An asparagine in a short loop, just where a strand gives way to a helix, is the landmark of this site on coenzyme PQQ synthesis protein D (PqqD) from Streptosporangiaceae. The binder is a nanobody of 114 residues. Structures are modelled, and every gain, loss or tie described here is a computational estimate rather than a measurement.

Target sequence: MSYVRHPQVLWDDVDGQLVLCHTETAQYYELNPMGEKLWRACDGIDLEAMTRLLAETHPEVDLASLAGDVRSYVATLLEENLLCLREG

Starting nanobody: QVQLVESGGGLVQVGGSLRLSCVVSGSTGRNYYMGWYRQAPGKRREMVADINSYPPGDYAGSVKGRFTISRDNAKKTSYLQMNNVKPEDTGVYYCRLDFVRIYWGQGTQVTVSS

Numbering is sequential along each chain, with no antibody scheme applied. Residues belong to the nanobody unless marked as the target's.

That asparagine is target N32, and both CDR1 and CDR3 reach it. In the starting model, the backbones of F99 and V100 in CDR3 hydrogen-bond to the backbones of target N32 and E30, while their side chains lie against the helix bearing target Y73 and T76. R30 in CDR1 forms a salt bridge with target D69, which also hydrogen-bonds to Y54 in CDR2. Each mutant is built on the best design so far, called the reference, and compared with it.

The complex between the target and the Y32Q+Y54F mutant is predicted to be less tight than the reference. Y32 in CDR1 only grazes target N32, whereas Y54 rests against target H58 and V61 besides bonding to D69. Phenylalanine lacks the hydroxyl for that bond, but the mutant cannot be placed reliably, and neither substitution can be singled out.

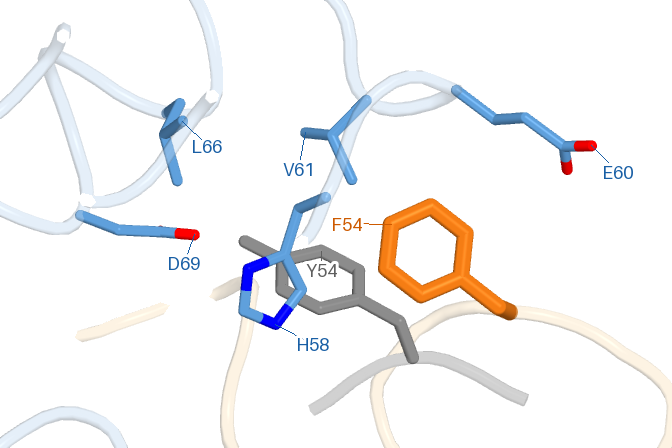
Y54F near target H58, V61 and D69, with the old side chain in gray, the new one in orange and target residues in blue. In every panel, a dashed line is a polar contact in that particular model; the text goes by what most predictions agree on, which may be fewer bonds.

The predicted affinity conferred by R30F+N31F roughly equals that of the reference. F30 trades the salt bridge for simple contact with target D69. N31 has a backbone hydrogen bond to target N32 and touches target M34 and D69, while F31 makes no lasting contact. The backbone bond from F99 to target N32 also disappears. The contacts do not explain why these losses cost so little, and the reference stays.

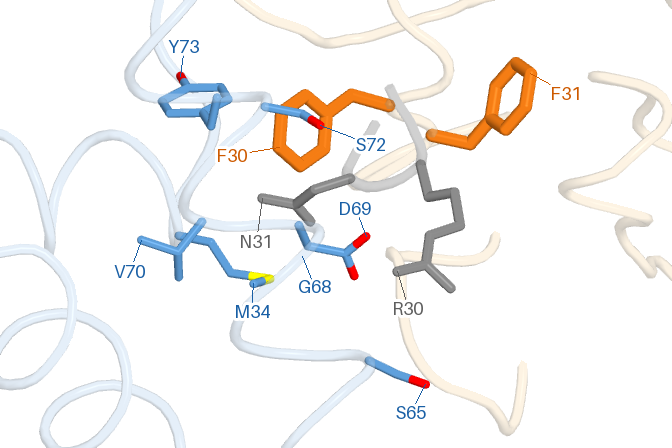
N31F and R30F beside target M34, D69 and S72.

Modelled binding by the V100L mutant trails that of the reference. V100 sits among target Y29, Y73, T76 and L77, and with leucine no dependable pose emerges. Leucine is also hydrophobic but branches one carbon further out. Branching at the beta carbon, which favors an extended backbone, may suit a residue that pairs with the strand at target E30.

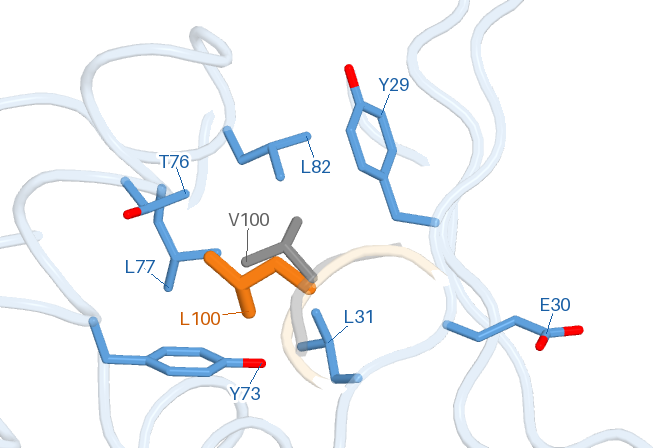
V100L laid onto the earlier design's pose, among target Y29, Y73, T76 and L77.

For the N31G+V100T mutant, predicted binding deteriorates. Glycine removes the side chain near target M34 and D69. Threonine keeps valine's shape but would bring a hydroxyl into a largely nonpolar pocket. That is a plausible cost, though the pose is uncertain and the two effects cannot be separated.

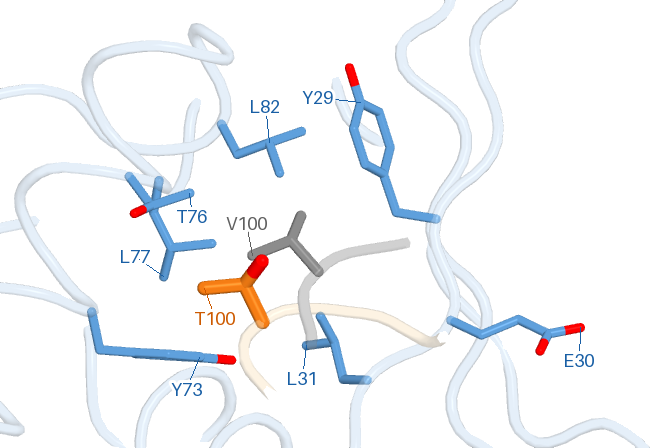
V100T with target Y29, Y73, T76 and L77.

The F99H+V100I mutant is predicted to form a far tighter complex than the reference. H99 preserves what phenylalanine does, hydrogen-bonding through its backbone to target N32 and Y73 and lying against target Y73 and T76. I100 keeps the backbone bond to target E30 and reaches target L31 and E80, giving up L77. An extra carbon on a beta-branched side chain may fill the pocket better, but the credit belongs to the pair. Both substitutions enter the reference.

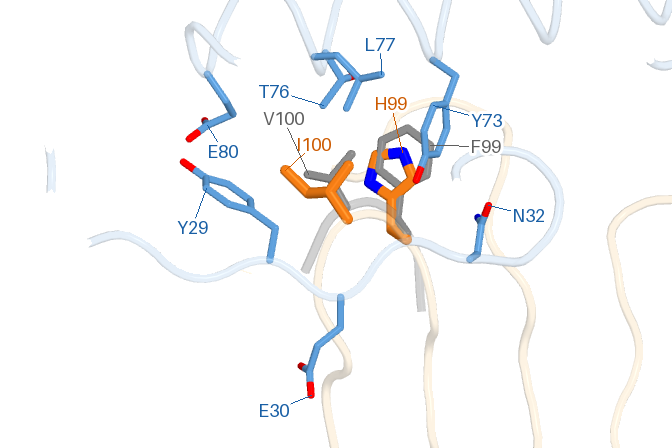
V100I and F99H with target Y29, N32, Y73, T76 and E80.

The computed affinity conferred by R30Q+R101V+I102Q falls far below that of the reference. R30 holds target D69 and touches target G68 and S72. In CDR3, R101 hydrogen-bonds to target Q27 and the backbone of Y28 while lying along Y29, and I102 rests on target E30. The mutant has no trustworthy pose. Glutamine cannot form the salt bridge and valine cannot supply side-chain hydrogen bonds, so several losses may add up.

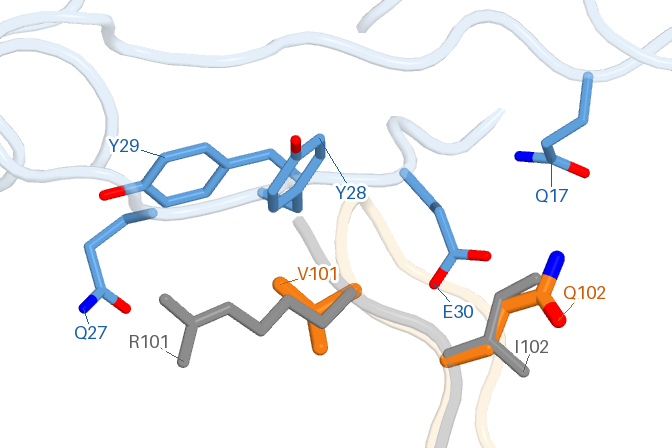
R101V and I102Q laid onto the earlier design's pose, beside target Q27, Y28, Y29 and E30.

Predicted binding by the Y33R mutant lags far behind that of the reference. Y33 in CDR1 covers target N32 and P33 and hydrogen-bonds to the backbone of target M34. Arginine only brushes the first two, and N31 loses contact with target D69. A long, charged side chain seems poorly matched to this uncharged turn.

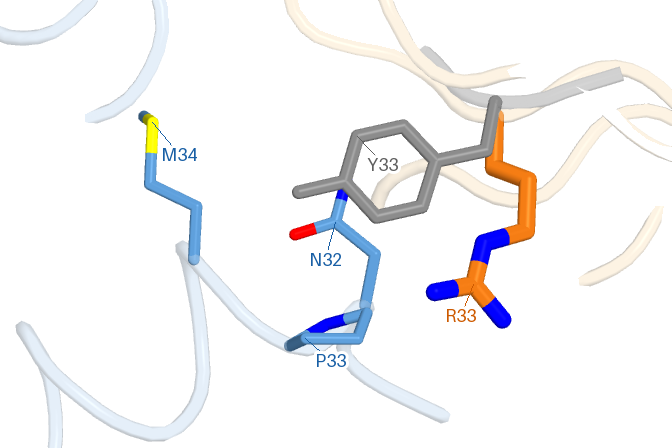
Y33R next to target N32, P33 and M34.

For the D98W mutant, binding to the target is expected to improve. D98 in CDR3 offers only a backbone hydrogen bond to target N32. Tryptophan keeps it, adds a hydrogen bond to the backbone of target E30, and spreads across target Q17, L31, N32 and P33. The broad indole probably covers surface that aspartate leaves unused, and it carries a hydrogen-bond donor too. D98W is carried forward.

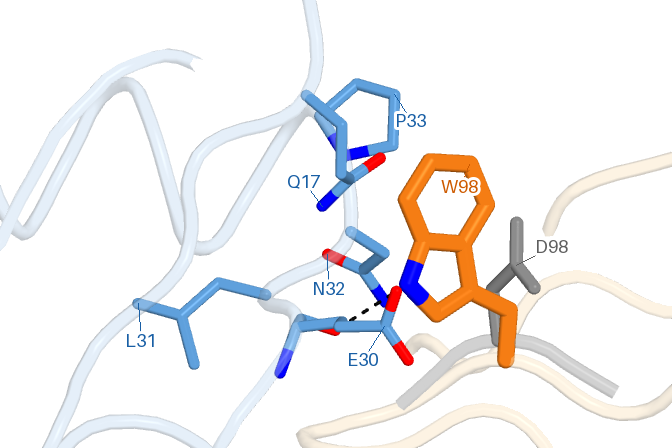
D98W against target Q17, E30, L31, N32 and P33.

The complex with the R30T+Y33H+I100L mutant is modelled as much weaker than the reference. T30 hydrogen-bonds to target D69 and S72, but the salt bridge and the contact with target G68 are gone. H33 touches target P33 and no longer N32. L100 stays in the pocket yet loses target E80. Each position gives something up, and the result agrees with the earlier drop for leucine alone.

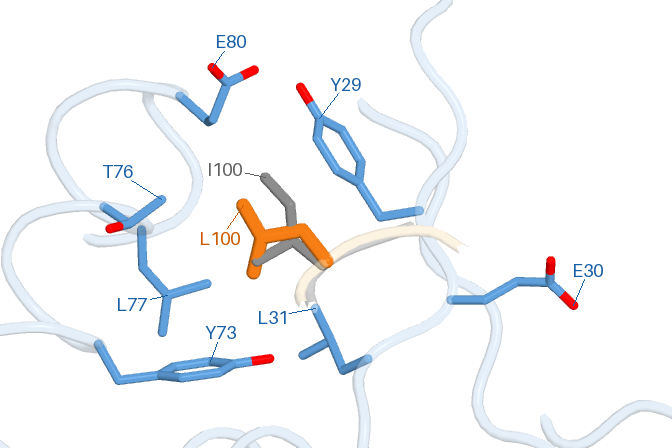
I100L among target Y29, L31, Y73, T76 and E80.

The affinity predicted for W98K+I100L+R101L is far lower than that of the reference. The model cannot settle on a placement. The mutant removes the indole over the target N32 loop, the beta branch in the pocket and the hydrogen bonds from R101 to target Q27 and Y28. Any of these could contribute.

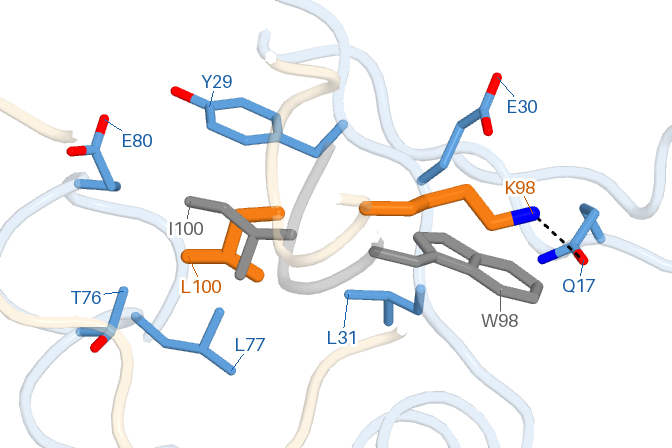
I100L and W98K near target Q17, Y29, L31 and T76.

Computed binding by the Y33S mutant trails that of the reference. Where tyrosine lies over target N32 and P33, serine makes only glancing contact with target N32. It is probably too short either to cover the turn or to hydrogen-bond to it.

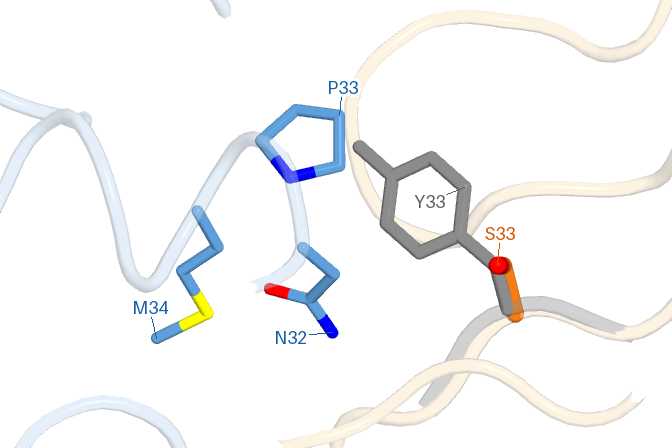
Y33S beside target N32, P33 and M34.

For the R30F+N31R+I100G mutant, predicted binding deteriorates sharply. No reliable complex is obtained. The salt bridge to target D69 cannot form at position 30, the asparagine near target M34 becomes a bulkier arginine, and glycine leaves nothing to fill the pocket between target Y29 and Y73. R30F has already appeared in a neutral mutant, so suspicion leans toward the other two, especially the emptied pocket.

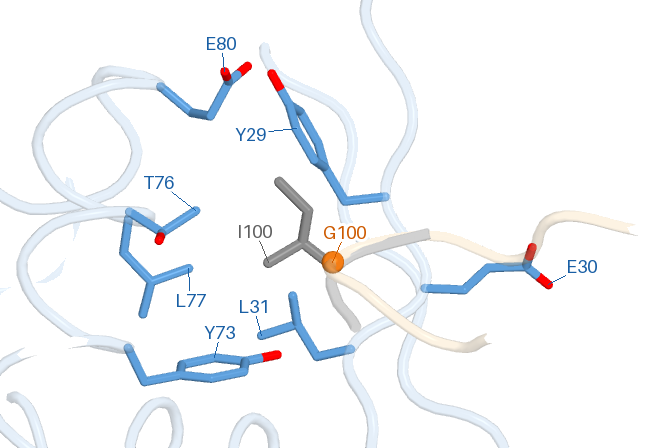
I100G laid onto the earlier design's pose, among target Y29, L31, Y73 and T76.

The R30I+Y33T+I102V mutant is expected to bind far less tightly than the reference. All three replacements are shorter, and all pull back from the target. I30 has only a faint contact with target D69 in place of the salt bridge, T33 skims target N32 and P33, and V102 hardly reaches target E30. The loss is probably shared.

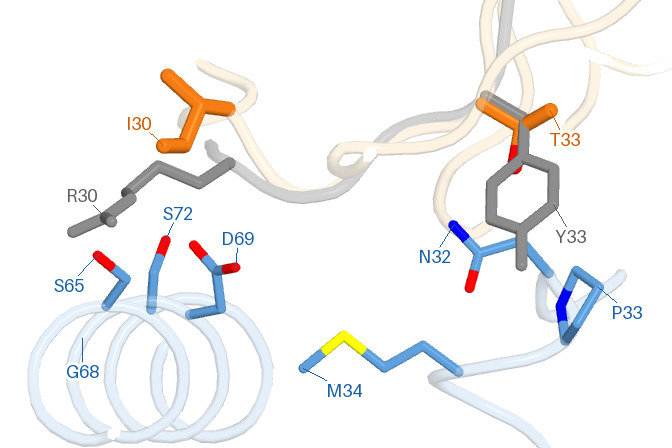
R30I and Y33T with target N32, P33, D69 and S72.

The modelled affinity conferred by R30D+I100P trails that of the reference by a wide margin. The binding mode is unresolved, but chemistry suggests two problems. Aspartate would face the like charge of target D69. Proline has no backbone NH and restricts the chain just where it pairs with target E30.

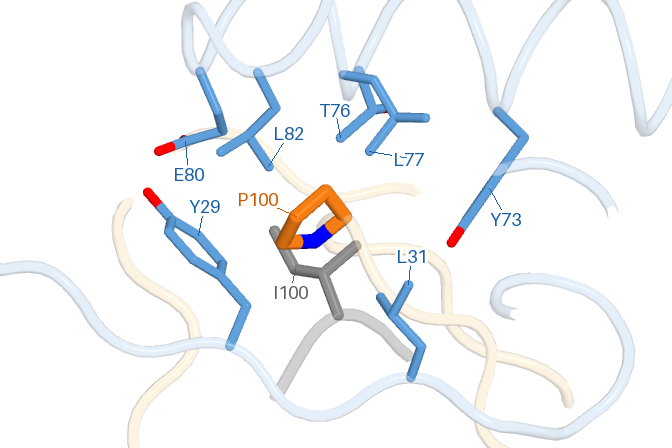
I100P near target Y29, L31, Y73 and T76.

Predicted binding by the Y33N+Y54F mutant surpasses that of the reference. N33 exchanges the ring's coverage of the turn for a hydrogen bond to target N32, so an aromatic residue is not required here. F54 gives up the bond to target D69 and the contact with V61, keeps target H58 and L66, and gains target M34 and L54. Nearby, P55 now meets target P33. Without its hydroxyl, the ring may settle more easily among nonpolar neighbors. Y54F fares worse with Y32Q in the starting design, so its partner or background seems to matter. The pair joins the reference.

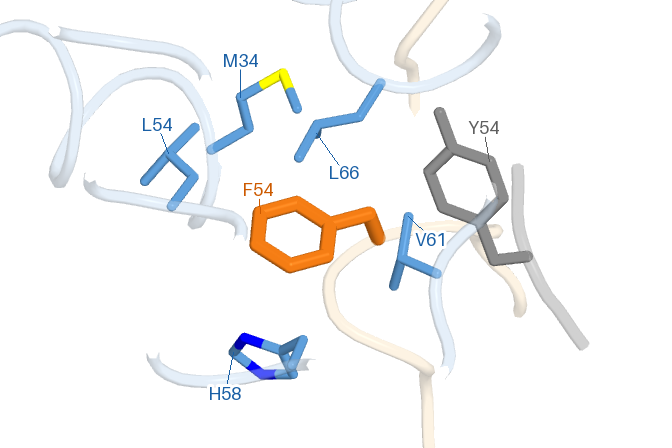
Y54F, with the old binder laid onto the new pose, among target M34, L54, H58, V61 and L66.

For the T28I+N31G+I102Y mutant, binding to the target is predicted to improve. Position 28 in CDR1 makes no persistent contact as either residue. G31 keeps the backbone bond to target N32 while shedding the asparagine's other contacts. Y102 still rests on target E30 and adds a hydrogen bond to target Q17. Elsewhere, R30 gains a hydrogen bond to the backbone of target S65 and S53 gains one to target D69, while F54 leaves target M34 and L54, and P55 leaves target P33. Glycine may let the loops resettle, though no substitution is isolated. Its presence here also points to threonine as the likelier problem in N31G+V100T. All three are kept.

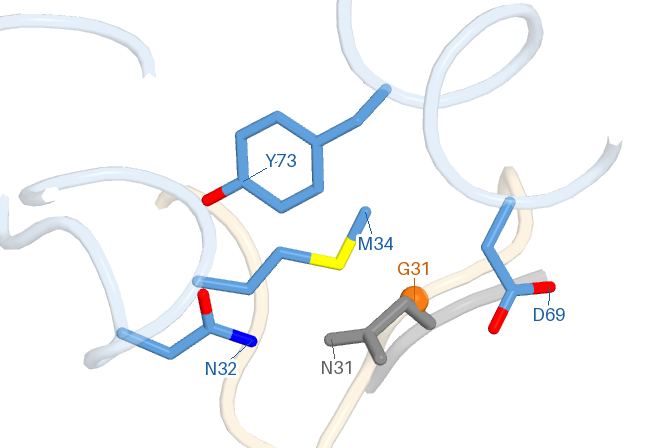
N31G beside target N32, M34, D69 and Y73.

The complex with the F54V mutant is computed to be less tight than the reference. F54 now spans target V61 and L66, and valine reaches only target V61. Hydrophobic character alone appears insufficient, since this patch seems to need the reach of a ring.

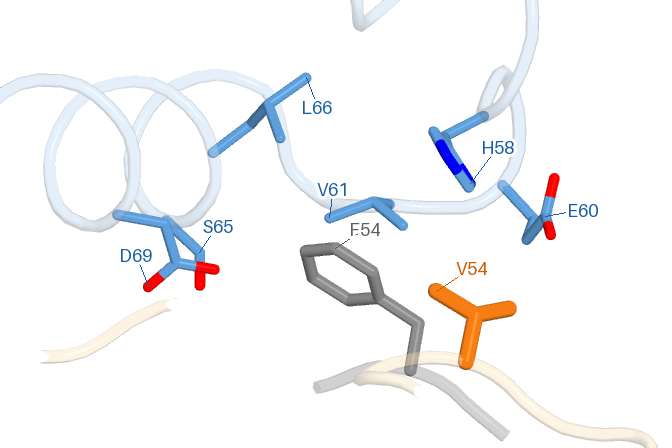
F54V near target H58, V61 and L66.

The predicted affinity conferred by R30Y+Y32S trails that of the reference. R30 runs along target G68, D69 and S72, with its salt bridge to D69 and hydrogen bonds to target S65 and S72. Tyrosine retains only contact with target S72. Position 32 just grazes target N32 before and after, so losing the arginine is the likelier cause, although Y32 could also help shape CDR1.

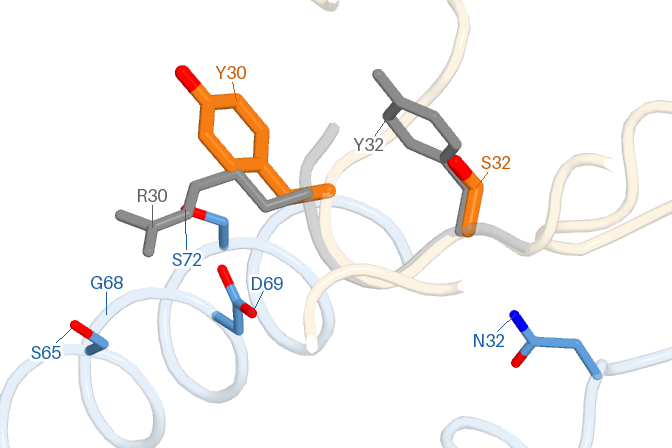
R30Y and Y32S with target N32, S65, D69 and S72.

The best design overall carries T28I+N31G+Y33N+Y54F+D98W+F99H+V100I+I102Y. It is predicted to bind far better than the starting nanobody, with a confidently modelled interface.

Final nanobody: QVQLVESGGGLVQVGGSLRLSCVVSGSIGRGYNMGWYRQAPGKRREMVADINSFPPGDYAGSVKGRFTISRDNAKKTSYLQMNNVKPEDTGVYYCRLWHIRYYWGQGTQVTVSS

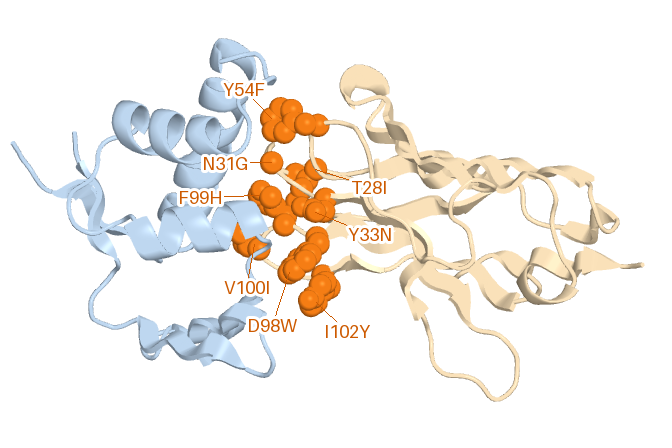
The whole final complex, with the target in pale blue, the binder in pale orange and the side chains that differ from the start as orange spheres.

The predictions favor a binder whose CDR3 pairs its backbone with target E30 and N32 and fills the surface on either side. Position 100 does best with a beta-branched hydrophobic residue, isoleucine in the best design, between target Y29, L31, Y73 and T76. Every mutant with leucine, threonine, glycine or proline there fares worse, though only leucine is tested alone. Tryptophan at 98, spread over the target N32 loop, is the one gain traced to a single substitution. Histidine at 99, arginine at 101 and tyrosine at 102 complete the loop, with support only from combined changes.

In CDR1, the models lean toward arginine at 30, facing target D69, although one early mutant loses it without penalty. Position 31 can do without a side chain. Position 33 is best served by a residue that engages target N32, through tyrosine's ring or asparagine's hydrogen bond, and arginine and serine are disfavored. In CDR2, the predictions favor an aromatic ring at 54 that reaches both target V61 and L66, rather than the shorter valine.